The target is the SMC-Scp complex subunit ScpB from Acetobacter.

Target sequence: MADILLQTIRLAEALLFRGPGVVPATTLARALGPDVDISAVMQVVAERTSGLGFELVPVGDGWMFRTAADPGEALLTAT

Starting binder: SSFLSEEELLEFMEENGFDSPEEAVEAFADGEEDLEEYLSDDKIDEFLEKFIQDEAKRARAKKYIESMEDEEEKVEMIKALAADQLLLYLASLS

Predicted starting complex, target first:
């Protein structure tokens, strides 16, 4: 049914909003608990925040929010 | 993990005079301020400046909160933004 508690999602979102850069998976695991499927939480966060002008991106072993809809960013991935 | 042991929570509550875990989390996360007060546009900026120093990150958080249809959902997100320092602090003790 509901595999992930909404409060777990909100805590993950808070950490991602407040982080100055990449939030490591180890930081998320410490805050969210050892039994939480972090990849599943991040998929929910990405869906909940879609269409708002920023996006959740994986970086290394963590995640961050980054401003979306940047034409220069799209060109960088093409170059 | 990120969750408090019963003993750690009870000790924190006793040292600070709280009667319930919810009271302790609210007080620790935001001090003396009433979180529901921050639903107004001018107050939410003031709130976010306490916890998020970067203007771009504040703008992302504010936009997410503004996208919510239900004021109850906005309050819960504001509580989560305030409470993550409490959870990180308590996790560092375990």
């Amino acid at each position: 049914m509901a595999d992930i508690l909404l409060q777990t999602i909100r805590l993950a979102e808070a950490l991602l909003f407040r982080g100055p850069g990449v939030v490591p998976a180890t930081t998320l695991a410490r805050a969210l608990g050892p039994d939480v499927d972090i990849s599943a939480v991040m998929q929910v966060v990405a869906e909940r925040t879609s269409g708002l002008g920023f996006e959740l991106v994986p970086v290394g072993d963590g995640w961050m929010f980054r401003t979306a809809a940047d034409p220069g960013e799209a060109l960088l991935t093409a170059t | 993990s990120s969750f408090l042991s019963e003993e750690e929570l009870l000790e924190f509550m006793e040292e600070n005079g709280f009667d319930s875990p919810e009271e302790a989390v609210e007080a620790f996360a935001d001090g003396e301020e009433d979180l529901e007060e921050y639903l107004s546009d001018d107050k939410i900026d003031e709130f976010l400046e306490k916890f998020i120093q970067d203007e771009a990150k504040r703008a992302r958080a504010k936009k997410y909160i503004e996208s919510m249809e239900d004021e109850e959902e906005k309050v819960e997100m504001i509580k989560a933004l305030a409470a993550d320092q409490l959870l990180l602090y308590l996790a560092s003790l375990s």

Nothing here is measured in a lab: the structures and the effect of each change are all computer predictions.

## Round 1: A61W+S67V

A61W+S67V is predicted to be strongly deleterious. In the starting binder, Ala61 rests against the target's Phe17 and Ser67 against its Leu52, but the variant cannot be placed reliably on the target. Tryptophan may be too big for an alanine's space, and branched valine is often awkward in a helix. Either could be responsible.

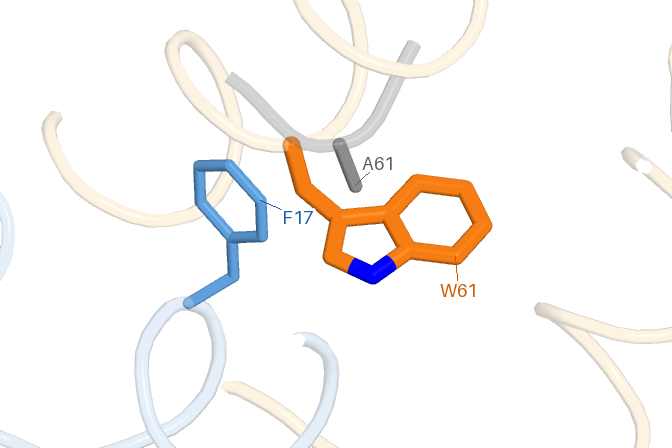
A61W beside the target's Phe17, with the old side chain in gray, the new one in orange and target residues in blue. The close-ups each come from a single predicted structure, whose polar contacts are dashed; only those that persist from model to model count as bonds in the text.

## Round 2: E73Q

The single change E73Q is also predicted to be strongly deleterious. The binder's Glu73 only grazes the target's Arg10, yet with glutamine there is no trustworthy model of the complex. Glutamine keeps the size and drops the charge, so attraction to the arginine probably matters more than the light contact suggests.

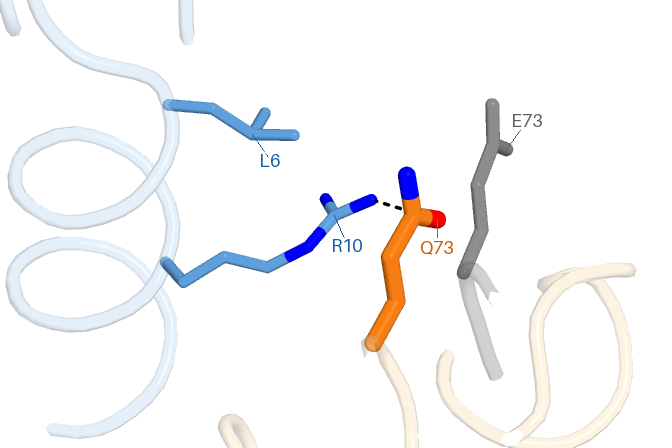
E73Q with the target's Leu6 and Arg10.

## Round 3: S67M

S67M is predicted to be neutral. Methionine lies against the target's Leu52 just as serine does, and the binder's Arg60 picks up a hydrogen bond to the backbone of target Phe65. A longer, greasier side chain fits without any evident benefit, so the starting design remains the running best.

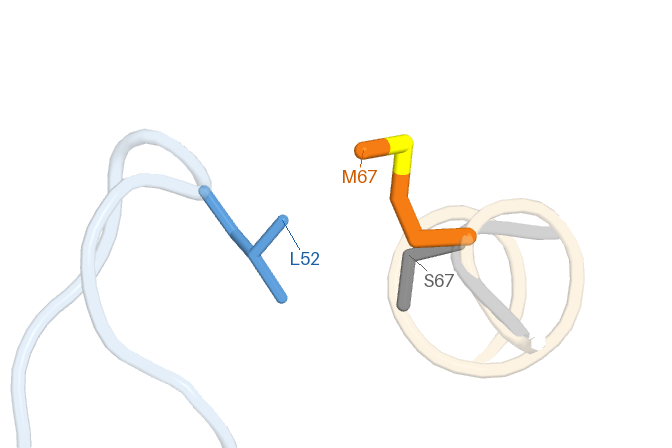
S67M next to the target's Leu52.

## Round 4: E22Y+L88E

Together, E22Y+L88E are predicted to be beneficial, and the variant becomes the running best. The binder's Glu22 has no lasting contact, whereas Tyr22 reaches the target's Gln7. Leu88 only brushes target Ala31, while Glu88 lies against target Arg18, a natural partner for an acid.

Elsewhere, the binder's Glu76 gains a salt bridge to target Arg10, and its Leu81 loses both packing and a backbone hydrogen bond with Arg18. Both changes are chemically plausible, and this round cannot divide the credit.

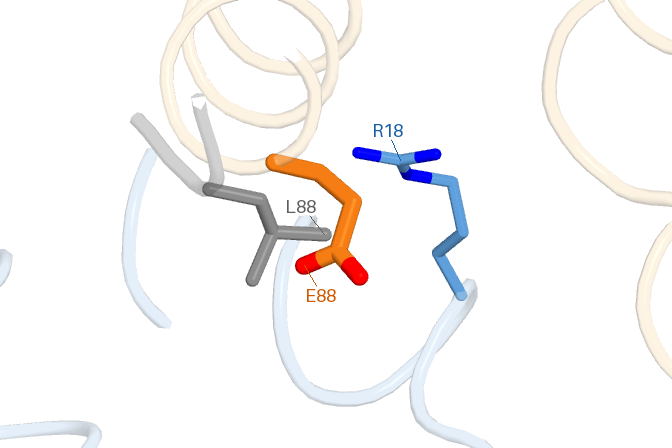
L88E and the target's Arg18, with the old binder laid onto the new pose.

## Round 5: K63A

For K63A, the predicted effect is neutral. The binder's Lys63 lies along target Leu52 and hydrogen-bonds to its backbone, while alanine hardly reaches it. Those contacts appear dispensable, but removing them gains nothing, so Lys63 stays.

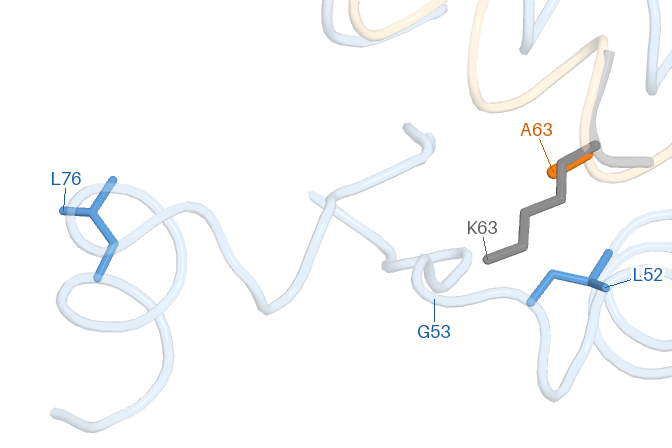
K63A with the target's Leu52, Gly53 and Leu76.

## Round 6: Y64W+E73A

Y64W+E73A is predicted to be strongly deleterious. The binder's Tyr64 hydrogen-bonds to the target's Glu13 and Arg48, and nestles among those residues, Phe17, Thr49 and Leu52. The variant has no dependable pose.

Tryptophan is larger and lacks the hydroxyl, so it could well be a poor fit. However, E73A removes the same charge near target Arg10 as round 2 does, which might be enough by itself.

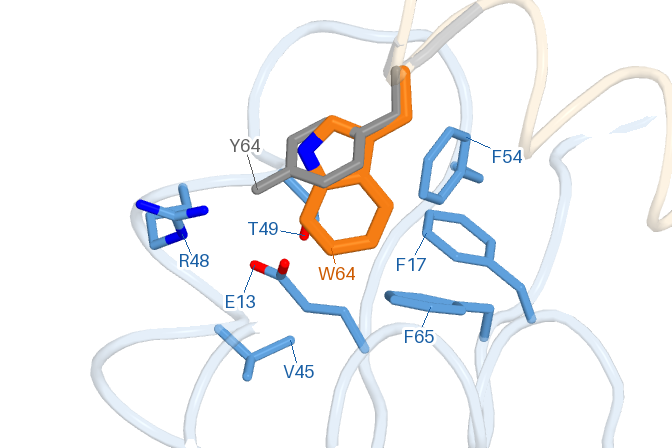
Y64W among target residues including Glu13, Phe17, Arg48 and Thr49, with the variant laid onto the earlier design's pose.

## Round 7: A29L

A29L is predicted to be beneficial and joins E22Y+L88E in the running best. Neither alanine nor leucine at this spot in the binder's second helix holds a contact with the target. Meanwhile, target Arg18 regains its packing with the binder's Leu81 and loses that with Glu88. Leucine may improve the binder's internal packing, but the contacts do not explain the gain.

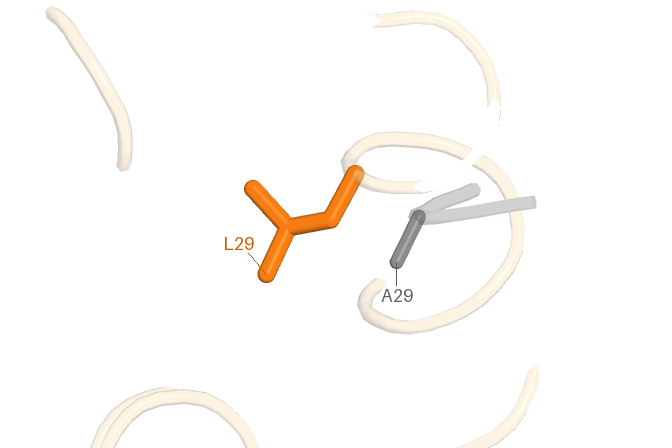
A29L, with no target residue close enough to be drawn.

## Round 8: Y22T

With Y22T, the predicted effect is deleterious. The binder's Tyr22 leans on target Gln7, whereas the shorter threonine only skims target Leu11 and Ala31. The ring's reach and broad surface seem useful here, and tyrosine is kept.

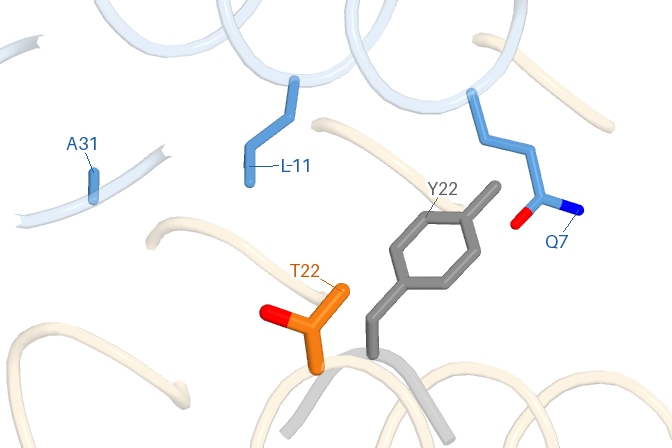
Y22T with the target's Gln7, Leu11 and Ala31.

## Round 9: A80I

A80I is predicted to be strongly deleterious. The binder's Ala80 sits against target Arg10, and isoleucine keeps that contact while adding Leu11 and Ala14. Touching more of the target is not necessarily better. A bulky, branched side chain probably crowds a spot where the binder and target helices need to lie close.

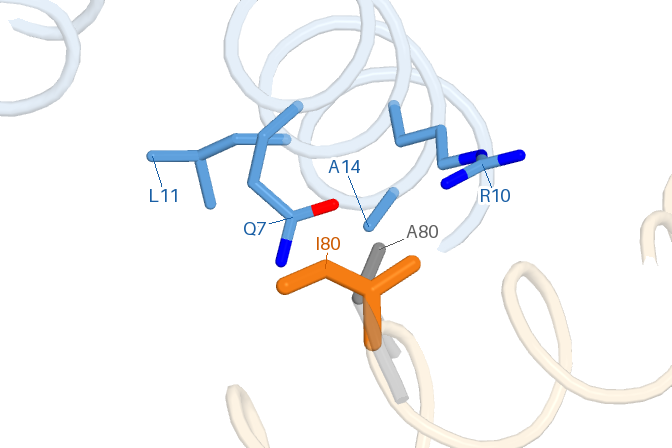
A80I facing the target's Gln7, Arg10, Leu11 and Ala14.

## Round 10: Y22E+R60I

The pair Y22E+R60I is predicted to be strongly deleterious. Returning binder position 22 to glutamate gives up the contact with target Gln7. The binder's Arg60 lies across target Phe17, Phe54, Phe65 and Thr67, and hydrogen-bonds to Thr67. Isoleucine touches the same residues but cannot make that bond.

The binder's Lys57 gains contacts around target Phe17, while its Ile52 lets go of target Arg18 and its Glu76 loses the salt bridge to Arg10. Since losing Tyr22 already costs something in round 8, the share due to R60I is unknown.

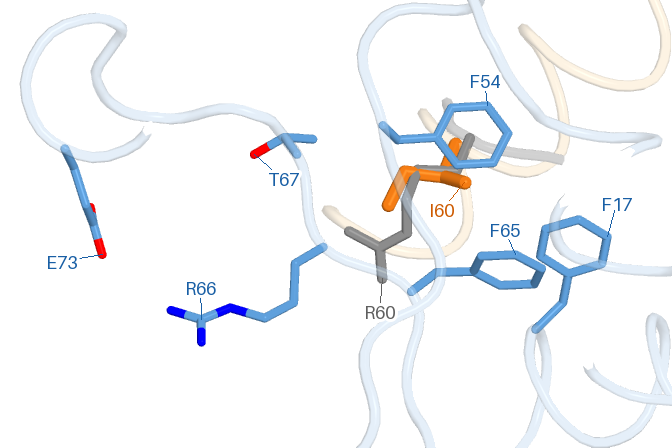
R60I with target residues including Phe17, Phe54, Phe65 and Thr67.

## Round 11: E23D

E23D is predicted to be neutral. Neither side chain at this position in the binder's second helix engages the target consistently, and the charge is preserved. The running best keeps Glu23.

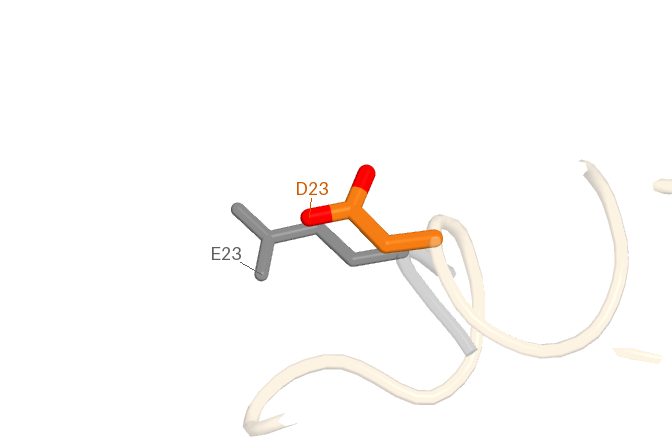
E23D, with no target residue near enough to show.

## Round 12: M77T

M77T is predicted to be beneficial, and it is carried into the running best. The binder's Met77 presses on the target's Glu13, Ala14 and Phe17, while threonine makes no persistent contact at all. The hydrogen bond from binder Arg60 to target Thr67 also disappears.

Lost contacts alone do not explain an improvement. One possibility is that methionine is too bulky here, and a smaller residue lets its neighbors settle better against the target.

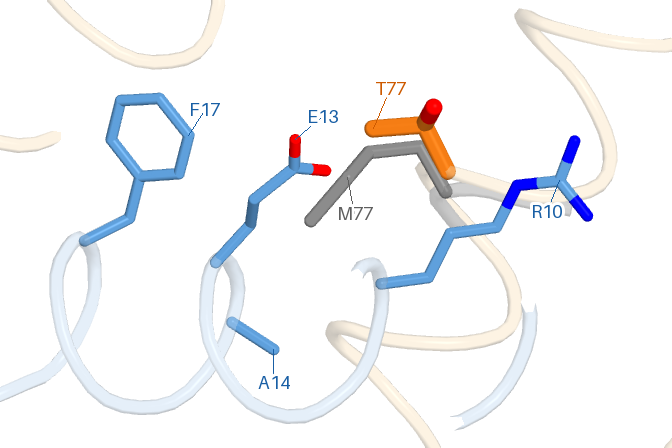
M77T with the target's Arg10, Glu13, Ala14 and Phe17.

## Round 13: D84A+A91I

The predicted effect of D84A+A91I is deleterious. The binder's Asp84 touches target Ala14, Leu15 and Arg18, forming a salt bridge with the arginine. Alanine keeps only the Ala14 and Leu15 contacts. At binder position 91, where alanine has no steady partner, isoleucine meets target Arg30 and Ala31, with a backbone hydrogen bond to Arg30.

New hydrogen bonds also run from binder Gln85 to target Arg18 and from binder Arg60 to the backbone of target Phe65, and binder Leu29 reaches target Gln7. The lost salt bridge is a tempting explanation, but the two changes cannot be separated here.

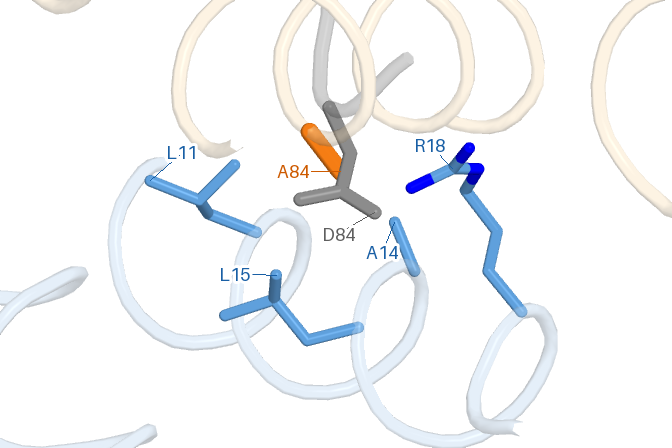
D84A with the target's Leu11, Ala14, Leu15 and Arg18.

## Round 14: A91I

On its own, A91I is predicted to be strongly deleterious. This time Ile91, like the alanine it replaces, holds no contact with the target. The only gain is binder Tyr22 against target Gln7, so the contacts leave the drop unexplained. Because A91I alone fares worse than D84A+A91I, round 13 is no proof that Asp84 is essential.

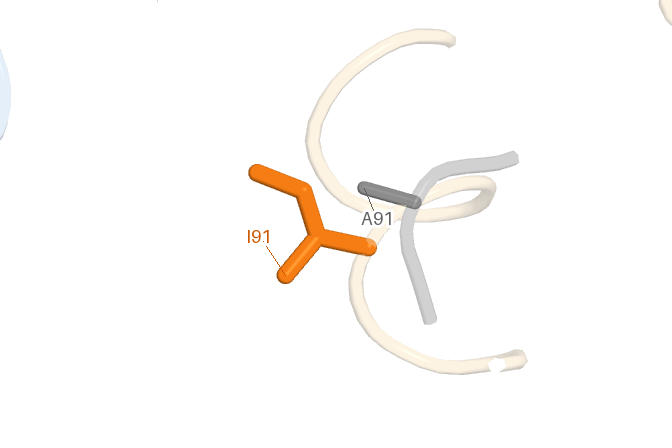
A91I, with no target residue within drawing range.

## Round 15: K57Q+A91I

K57Q+A91I is predicted to be deleterious. The binder's Lys57 hydrogen-bonds to the backbone of target Gly19 and rests on Pro20. Glutamine instead bonds to the backbones of Leu16, Phe17 and Gly19 and rests on Phe17, while Ile91 just grazes target Arg30.

The binder's Ile52, Asp54 and Arg60 gain contacts, but target Arg18 loses its backbone hydrogen bond from binder Phe51 and its packing with Leu81 and Gln85. Given round 14, A91I is the likelier source of the harm.

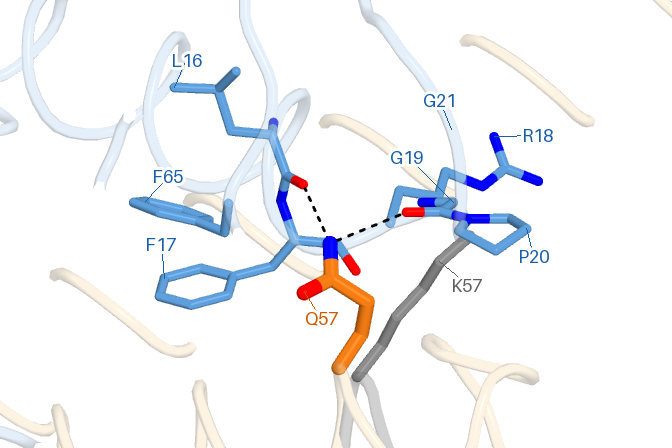
K57Q beside the target's Leu16 through Gly21 and Phe65.

## Round 16: K57Q

Taken alone, K57Q is predicted to be neutral. Glutamine keeps lysine's hydrogen bond to the backbone of target Gly19, adds another to that of Leu16, and trades Pro20 for Phe17. The binder's Ile52, Asp54 and Arg60 pick up target Phe17, Pro20 and Arg66, respectively, while its Phe51, Ile52 and Leu81 lose contacts with target Arg18.

The gains and losses appear to cancel, which supports A91I as the problem in round 15. Lys57 stays.

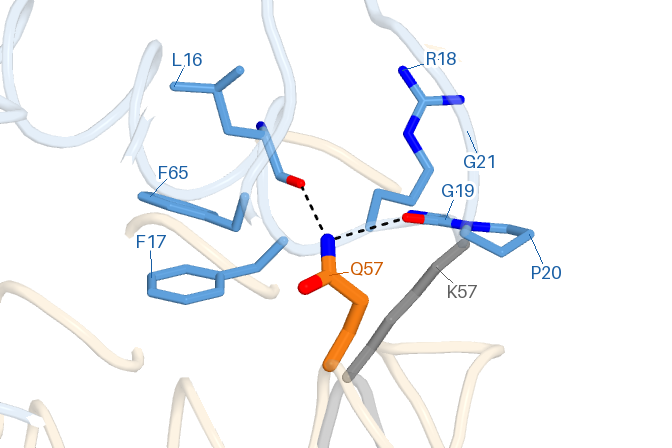
K57Q with the target's Phe65 and the stretch from Leu16 to Gly21.

## What the predictions favor

The best design overall carries E22Y+A29L+M77T+L88E. It is predicted to be far better than the start, with a confidently modelled interface.

Final binder: SSFLSEEELLEFMEENGFDSPYEAVEAFLDGEEDLEEYLSDDKIDEFLEKFIQDEAKRARAKKYIESMEDEEEKVETIKALAADQLLEYLASLS

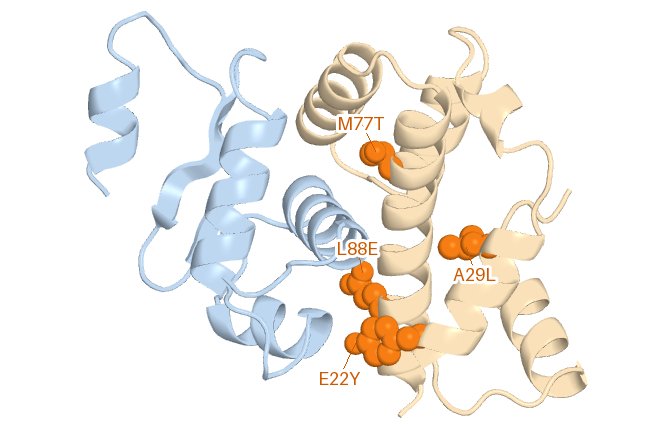
The final complex, with the target in pale blue, the binder in pale orange and the side chains that differ from the start as orange spheres.

The predictions favor acids facing the target's arginines. In the final model, the binder's Glu73 forms salt bridges with Arg10 and Arg48, and both variants lacking that acid fare very badly. Binder Asp84 and Glu88 pair with target Arg18, which Phe51, Ile52, Leu81 and Gln85 also contact, although neither of those acids is tested alone.

The binder's fifth helix covers the target's hydrophobic patch. Arg60 lies over Phe17, Phe54 and Phe65, with little Ala61 against Phe17. Tyr64 supplies a ring for packing and a hydroxyl for Glu13 and Arg48. These three binder residues are sensible to keep, though each is only ever changed alongside another. Binder positions 57, 63 and 67 are more forgiving, accepting glutamine, alanine and methionine, respectively.

Beyond that, the predictions favor tyrosine at binder position 22, leucine at 29, and small side chains at 77 and 80, opposite the target helix carrying Arg10 and Ala14. They argue against neutralizing Glu73, putting isoleucine at 80 or 91, and adding bulk simply to touch more of the target.